Scientist: The target is a bacterial NUDIX domain-containing protein. Its sequence is: MLVVRGDDVLLLERAHPPRRGFLDVPGGFMEAGEEIEAAARRELREETGLALGRVDMLGFFWDTYFLSGFGRFPVMNFYFVGHWRRGVPRAADDAASASWVPLGALPRLRRRFAWAHMTPLFRELARWARRRSAADGPARG

The starting design, a 92-residue minibinder, is: GLKVRVPDRLAEILRELSAKHPAKVLEAVKAIYRSQRLRASGEKSAAWIKSKEDLVEVAKRPVPGSEDPPITEEEAQELAELLLEIFEEAQA

Here is the predicted structure of the unmutated complex.
Amino acid sequence: MLVVRGDDVLLLERAHPPRRGFLDVPGGFMEAGEEIEAAARRELREETGLALGRVDMLGFFWDTYFLSGFGRFPVMNFYFVGHWRRGVPRAADDAASASWVPLGALPRLRRRFAWAHMTPLFRELARWARRRSAADGPARG
Amino acid sequence: GLKVRVPDRLAEILRELSAKHPAKVLEAVKAIYRSQRLRASGEKSAAWIKSKEDLVEVAKRPVPGSEDPPITEEEAQELAELLLEIFEEAQA
């Protein structure tokens, strides 16, 4: 889940392998019988304590996940985006910290990303943000 | 992100389809997502995916601005079947 606050996005620093110390966004696994958006919202709440209003699906990336003792298996790694509404994000036990990072700073951080697909992901985020600015306007009410 | 496990046999086929038809696969996945949202809201819609055939028709539609080659009927049937199994849509 990409959580956007103004011109910032929420990043987490991973506390454990794989990719300890690298930057990631909130996420986890869809459970059996769970709908895609509901799973993304549940994981966001579990990892950060946050809840969002409306979200949009940006897309997915192919990935291979390694789980010690069970080996490697293919996943579809989905990304949703929504606006922060309230609350202070907390880092779960699997994250060392949570930080608001300006969208403009993301290209300079690319070597710190946990996953290579985060580079094209943040390009999609930038496109989404431009579309929202053009369509949404400051006064929706 | 949100990780959805894909069985190895399905992953091989779906990855090949994704490489050949990246925009169509994405639109088919988004159609499943939109259908889930509409059902959760209780809103009746022609966009509900109620059967494999509904998703096949989505897969066969051209994607505006896409450079994807035309998908064959066999590929569309295969894509629809795989996505419904992964997301358990229309398997109620």

What is the site like?

Colleague: It includes a strand around the target's Met76 and Phe78, a loop carrying Met30, a helix bearing Ile36, and the aromatic Phe60 and Trp62. The binder's first strand makes backbone hydrogen bonds with that strand and loop, while its helices cover the surrounding surface. All structures and outcomes here are computed, with no affinity measured.

Scientist: The first trial is L14Y/F87L. What happens?

Colleague: Predicted binding is far weaker. Originally, the binder's Leu14 rests on the target's Trp62 and Met76, and its Phe87 on Ile36, Met76 and Phe78. The variant has no reliable pose, so crowding by tyrosine and a gap left by leucine are only possibilities.

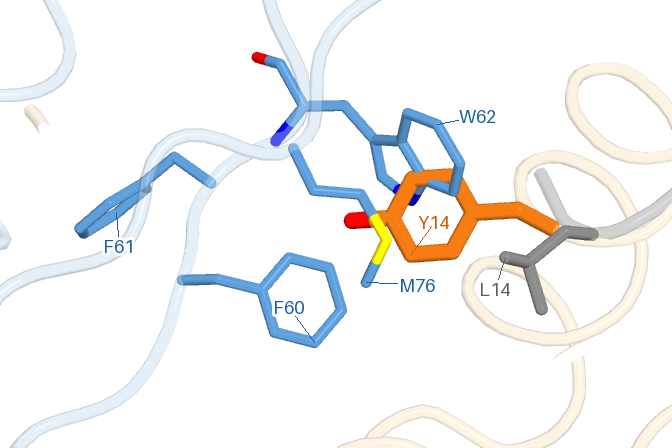
L14Y laid onto the earlier pose near Phe60, Trp62 and Met76, with the old side chain gray, the new one orange and target residues blue. The close-ups each come from a single predicted structure, whose polar contacts are dashed; a bond that most other predictions lack is treated as absent in the text.

Scientist: And D8Y/V25K?

Colleague: Predicted affinity is much lower, with no dependable pose. The binder's Asp8 only grazes the target's Pro74, whereas Val25 lies against the target's Phe60. A charge may suit that nonpolar contact poorly, but the changes aren't separated.

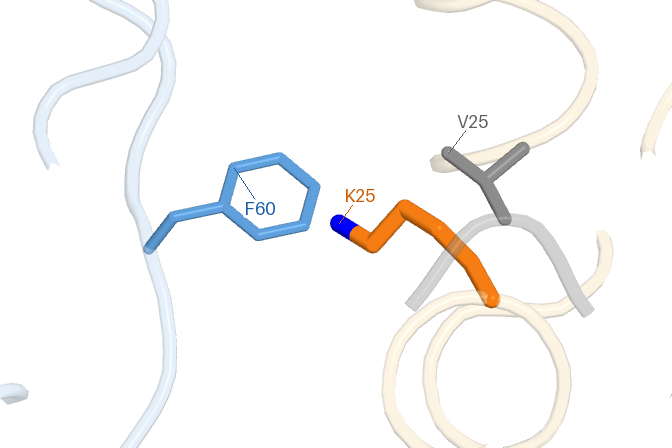
V25K beside the target's Phe60.

Scientist: What about L2Y/A11I?

Colleague: Binding is predicted to be far weaker, and the binder's placement is uncertain. Its Leu2 normally nestles among the target's Phe29, Met30, Ile36, Ala39 and Ala40, and its Ala11 meets Pro74. Either larger replacement might not fit.

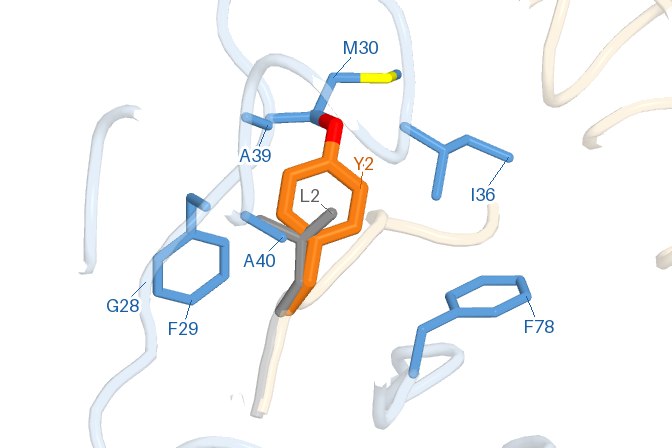
L2Y among the target's Met30, Ile36, Ala39 and Ala40.

Scientist: How does V6L/Q36H fare?

Colleague: Predicted binding is weaker. The binder's Leu6 keeps valine's contacts with the target's Pro74 and Met76 and also reaches Trp62. Its His36, however, hardly meets the target's Glu35 and lacks glutamine's hydrogen bond to the Ile36 backbone. Either change could be responsible.

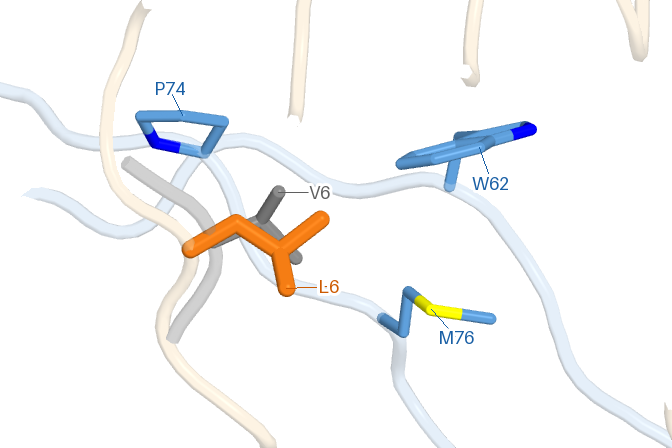
V6L with the target's Trp62, Pro74 and Met76.

Scientist: What comes of V4Y/K30Y?

Colleague: The predicted affinity is lower. The binder's Val4 touches the target's Met30 and Phe78, but Tyr4 loses Phe78, perhaps because its ring fits poorly. The binder's Tyr30 gains hydrogen bonds to the backbone of the target's Met57 and Leu58, which lysine only brushes, yet the pair still loses ground.

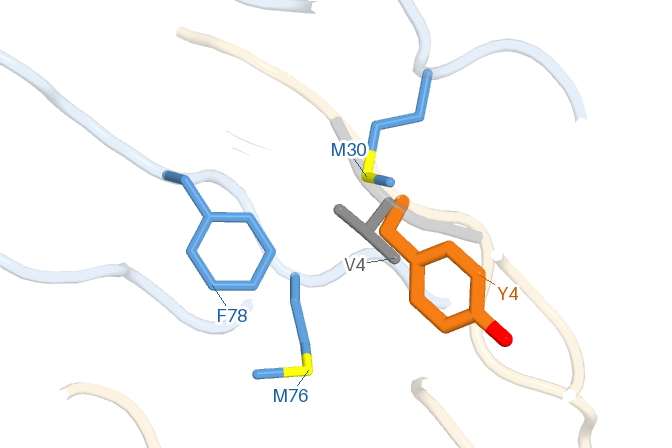
V4Y with the target's Met30, Met76 and Phe78.

Scientist: And K3F/R5L?

Colleague: Predicted binding is about the same. The binder's Phe3 keeps lysine's backbone bonds to the target's Gly28 and Met30 and its packing on Phe29, Tyr65 and Val75, adding Asn77. Leu5 reaches the target's Phe29 as well as arginine's partner, Phe73. The extra packing brings no evident gain, so the start remains the working design.

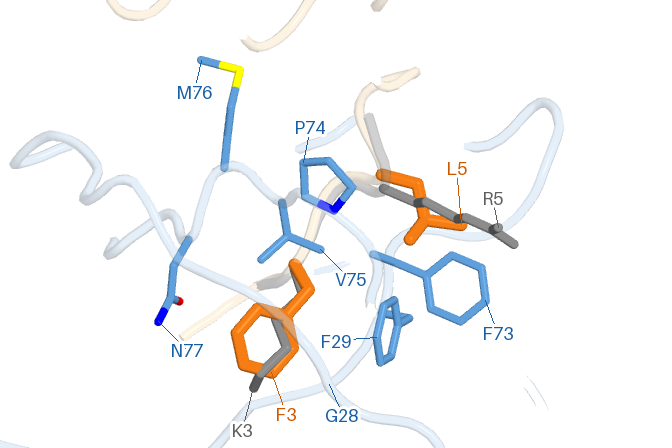
K3F/R5L near the target's Phe29, Phe73, Val75 and Asn77.

Scientist: What does R5H/E88G do?

Colleague: It leaves predicted affinity essentially unchanged. Histidine lies on the target's Phe73 as arginine does, and the binder's Glu88 has only a glancing contact with the target's Gly33 to lose.

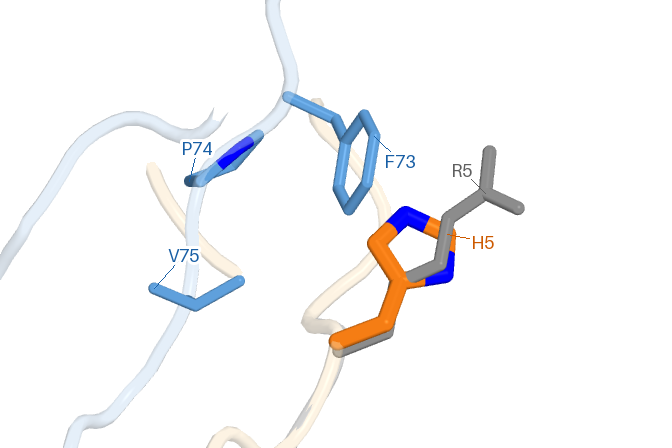
R5H beside the target's Phe73, Pro74 and Val75.

Scientist: And R5L/R15K?

Colleague: Predicted binding holds level. The binder's Leu5 again covers the target's Phe29 and Phe73, and Lys15 retains arginine's packing on the target's Trp62. Both basic residues have a hydrocarbon stem that can lie against a ring.

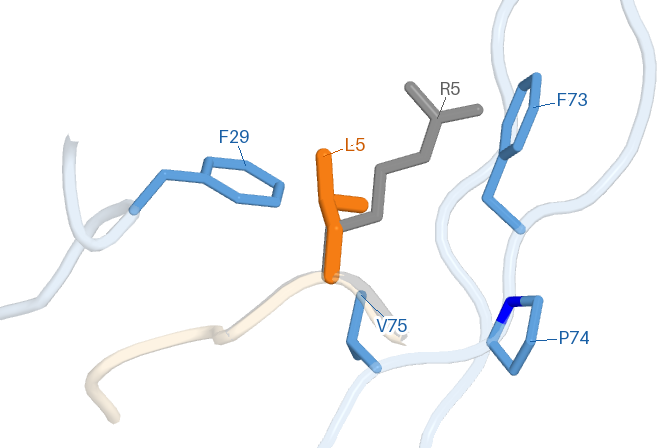
R5L beside the target's Phe29 and Phe73.

Scientist: What happens with V4I/I13K?

Colleague: Predicted binding is stronger, and this becomes the working design. The binder's Ile4 keeps valine's contacts and adds packing on the target's Met76, while position 13 has no lasting target contact with either residue. Isoleucine's extra carbon plausibly fills the hydrophobic space better, though no trial isolates it. The binder's Gln36 loses its hydrogen bond here too, so that bond seems dispensable.

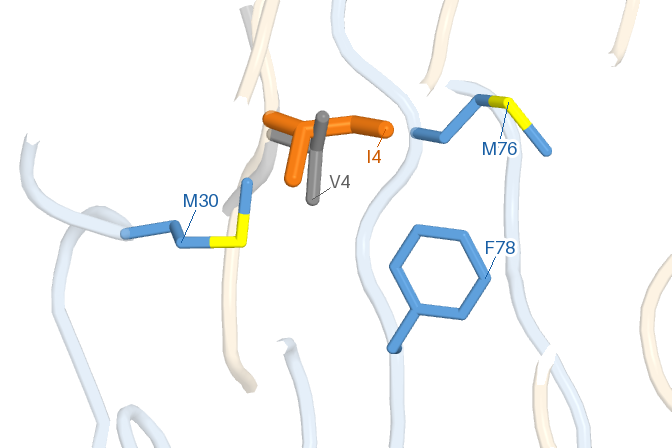
V4I among the target's Met30, Met76 and Phe78.

Scientist: What about R5A on that design?

Colleague: Predicted affinity stays about the same. Even alanine touches the target's Phe73, suggesting that arginine's length and charge contribute little. The working design keeps Arg5.

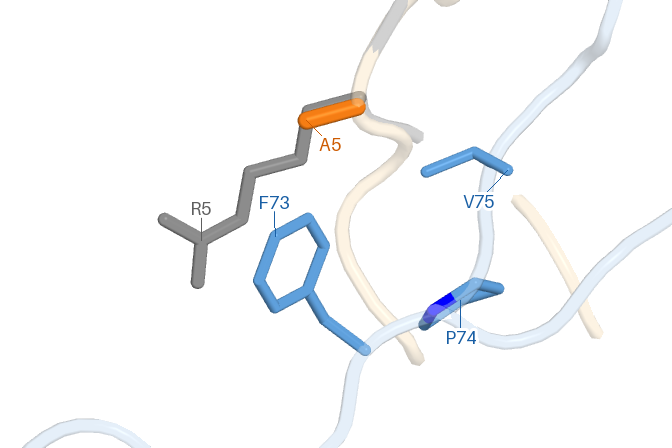
R5A beside the target's Phe73, Pro74 and Val75.

Scientist: And K3R?

Colleague: There is no clear shift in predicted binding. Arginine preserves lysine's backbone bonds and packing, though it approaches the like charge of the target's Arg14. Since phenylalanine is also tolerated, the backbone may matter most here.

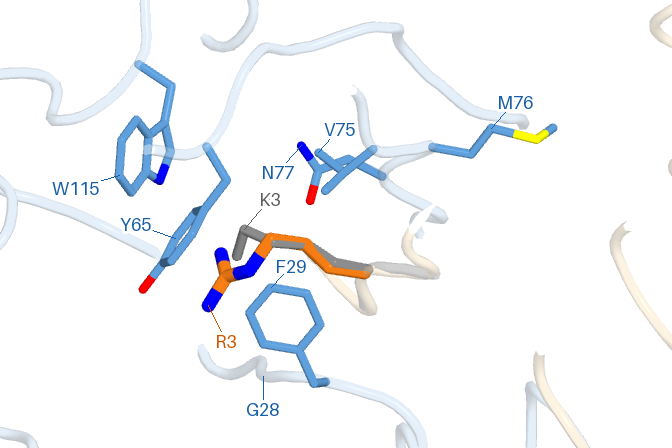
K3R near the target's Phe29, Tyr65, Val75 and Asn77.

Scientist: How does L2Q/V6S turn out?

Colleague: Predicted affinity is far lower, and no trustworthy pose emerges. In the working design, the binder's Leu2 fills the pocket by the target's Met30 and Ile36, and its Val6 touches Trp62, Pro74, Val75 and Met76. Polar replacements probably suit these greasy surfaces badly, though their separate effects are unknown.

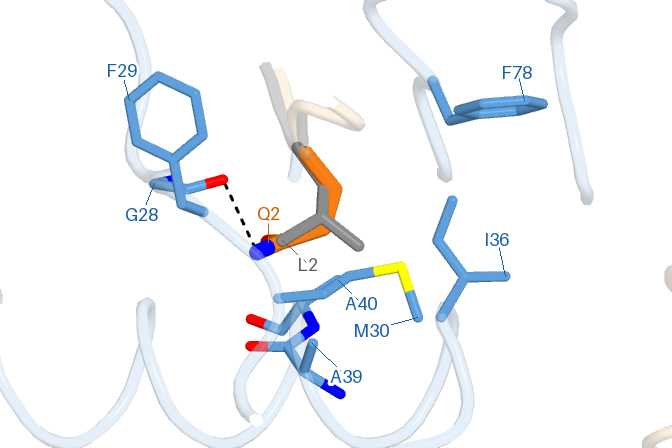
L2Q among the target's Met30, Ile36, Ala39 and Ala40.

Scientist: What does K30R bring?

Colleague: Much the same predicted binding. Arginine donates a hydrogen bond to the backbone of the target's Leu58, which lysine scarcely reaches. That may merely replace a bond to water, and the change isn't kept.

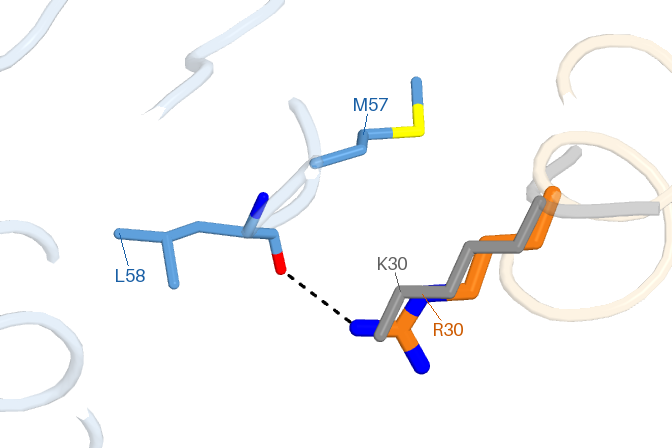
K30R beside the target's Met57 and Leu58.

Scientist: And I4E/D8F?

Colleague: Predicted binding is much weaker. The binder's Glu4 keeps the backbone bond to the target's Met76 and still touches Met30, but loses packing on Met76 and Phe78. Its Phe8 gains packing on the target's Phe73 and Pro74. A carboxylate in a hydrophobic spot is the likely cost, although both changes lacking Asp8 so far come paired, so that position can't be cleared.

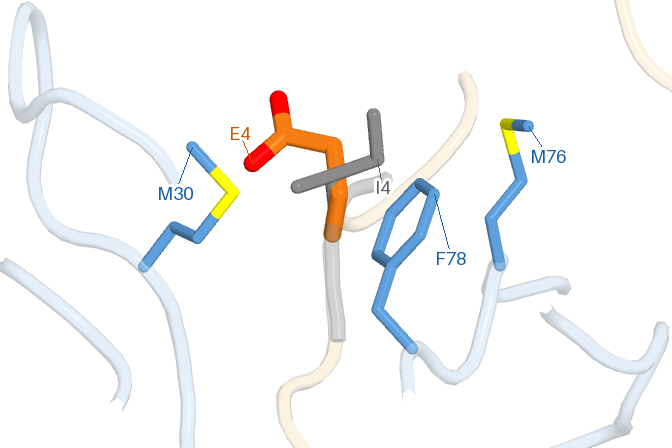
I4E among the target's Met30, Met76 and Phe78.

Scientist: What about L14M/R15K?

Colleague: Predicted affinity is higher, and both changes enter the working design. Both binder positions touch the target's Trp62 before and after, while the binder's Ile86 gains contact with the target's Met76. Flexible methionine may settle better than leucine, and R15K shows no benefit in its earlier pairing, but the contacts don't establish the cause.

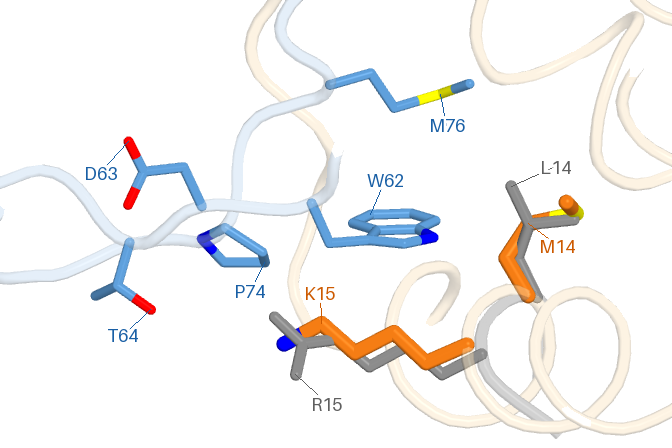
L14M/R15K near the target's Trp62, Pro74 and Met76.

Scientist: And D8P/Q91M?

Colleague: Binding is predicted to be about equal, so neither is kept. Proline, like aspartate, only skims the target's Pro74, suggesting that the binder doesn't need Asp8. Its Met91 retains the backbone bond to the target's Gly33 but gives up glutamine's packing on Met30.

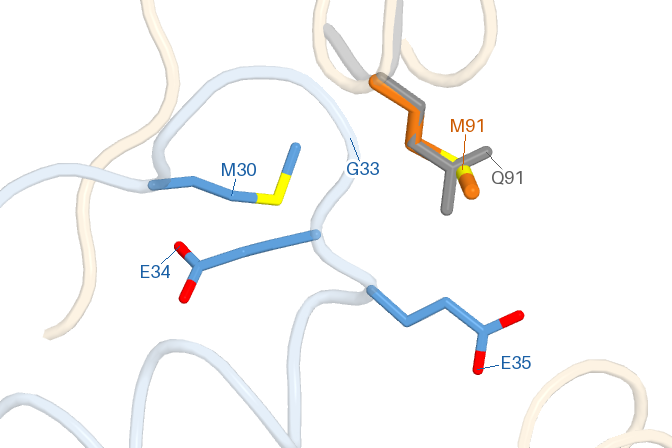
Q91M near the target's Met30, Gly33 and Glu34.

Scientist: What happens with Y33G?

Colleague: Predicted binding is stronger, and the change is kept. The binder's Tyr33 hydrogen-bonds to the target's Glu37 and packs on Glu37, Met57 and Phe80, whereas glycine just brushes Glu35 and Ile36. Meanwhile, the binder's Ser18 and Pro22 replace Leu26 and Val29 against the target's Phe60, and its Met14 reaches Met76. Removing the ring may let the helices seat better, despite the lost contacts.

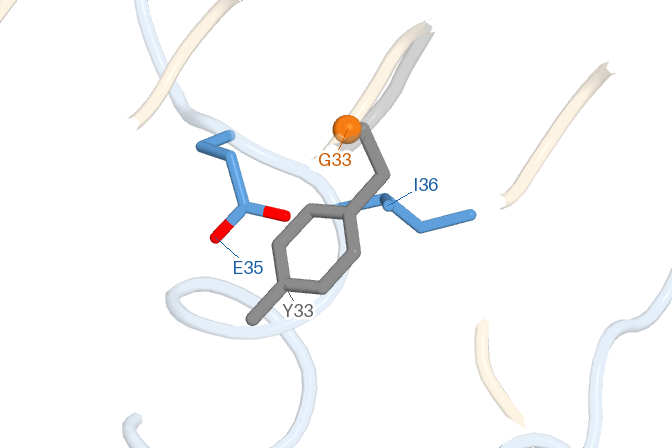
Y33G near the target's Glu35 and Ile36, with the old binder laid onto the new pose.

Scientist: Which design is best overall?

Colleague: The one carrying V4I/I13K/L14M/R15K/Y33G, with a confidently modelled interface and far stronger predicted binding than the start. Its sequence is: GLKIRVPDRLAEKMKELSAKHPAKVLEAVKAIGRSQRLRASGEKSAAWIKSKEDLVEVAKRPVPGSEDPPITEEEAQELAELLLEIFEEAQA

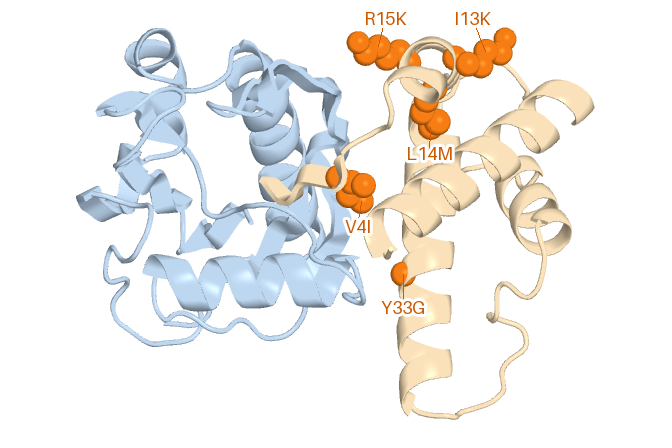
The final complex, with the target pale blue, the binder pale orange and side chains differing from the start as orange spheres.

Scientist: So what does this target want from a binder?

Colleague: The predictions favor a first strand that pairs with the target's backbone and presents aliphatic side chains: Leu2 toward the target's Met30 and Ile36, Ile4 toward Met30 and Phe78, and Val6 toward Trp62 and Met76. Binder positions 3 and 5 are permissive.

On the helices, they favor the binder's Met14 and Lys15 against the target's Trp62, Val25 against Phe60, and Val29 against Met57 and Phe78. The binder's Arg37 makes salt bridges with the target's Glu35 and Glu37, though its importance is untested, and glycine is preferred to tyrosine at binder position 33.

They argue against polar or charged residues at binder positions 2, 4, 6 and 25, and tyrosine at 2, 4 and 14, with the caution that those results come from paired changes. Extra peripheral contacts don't reliably raise predicted affinity, and a close hydrophobic fit appears to matter more.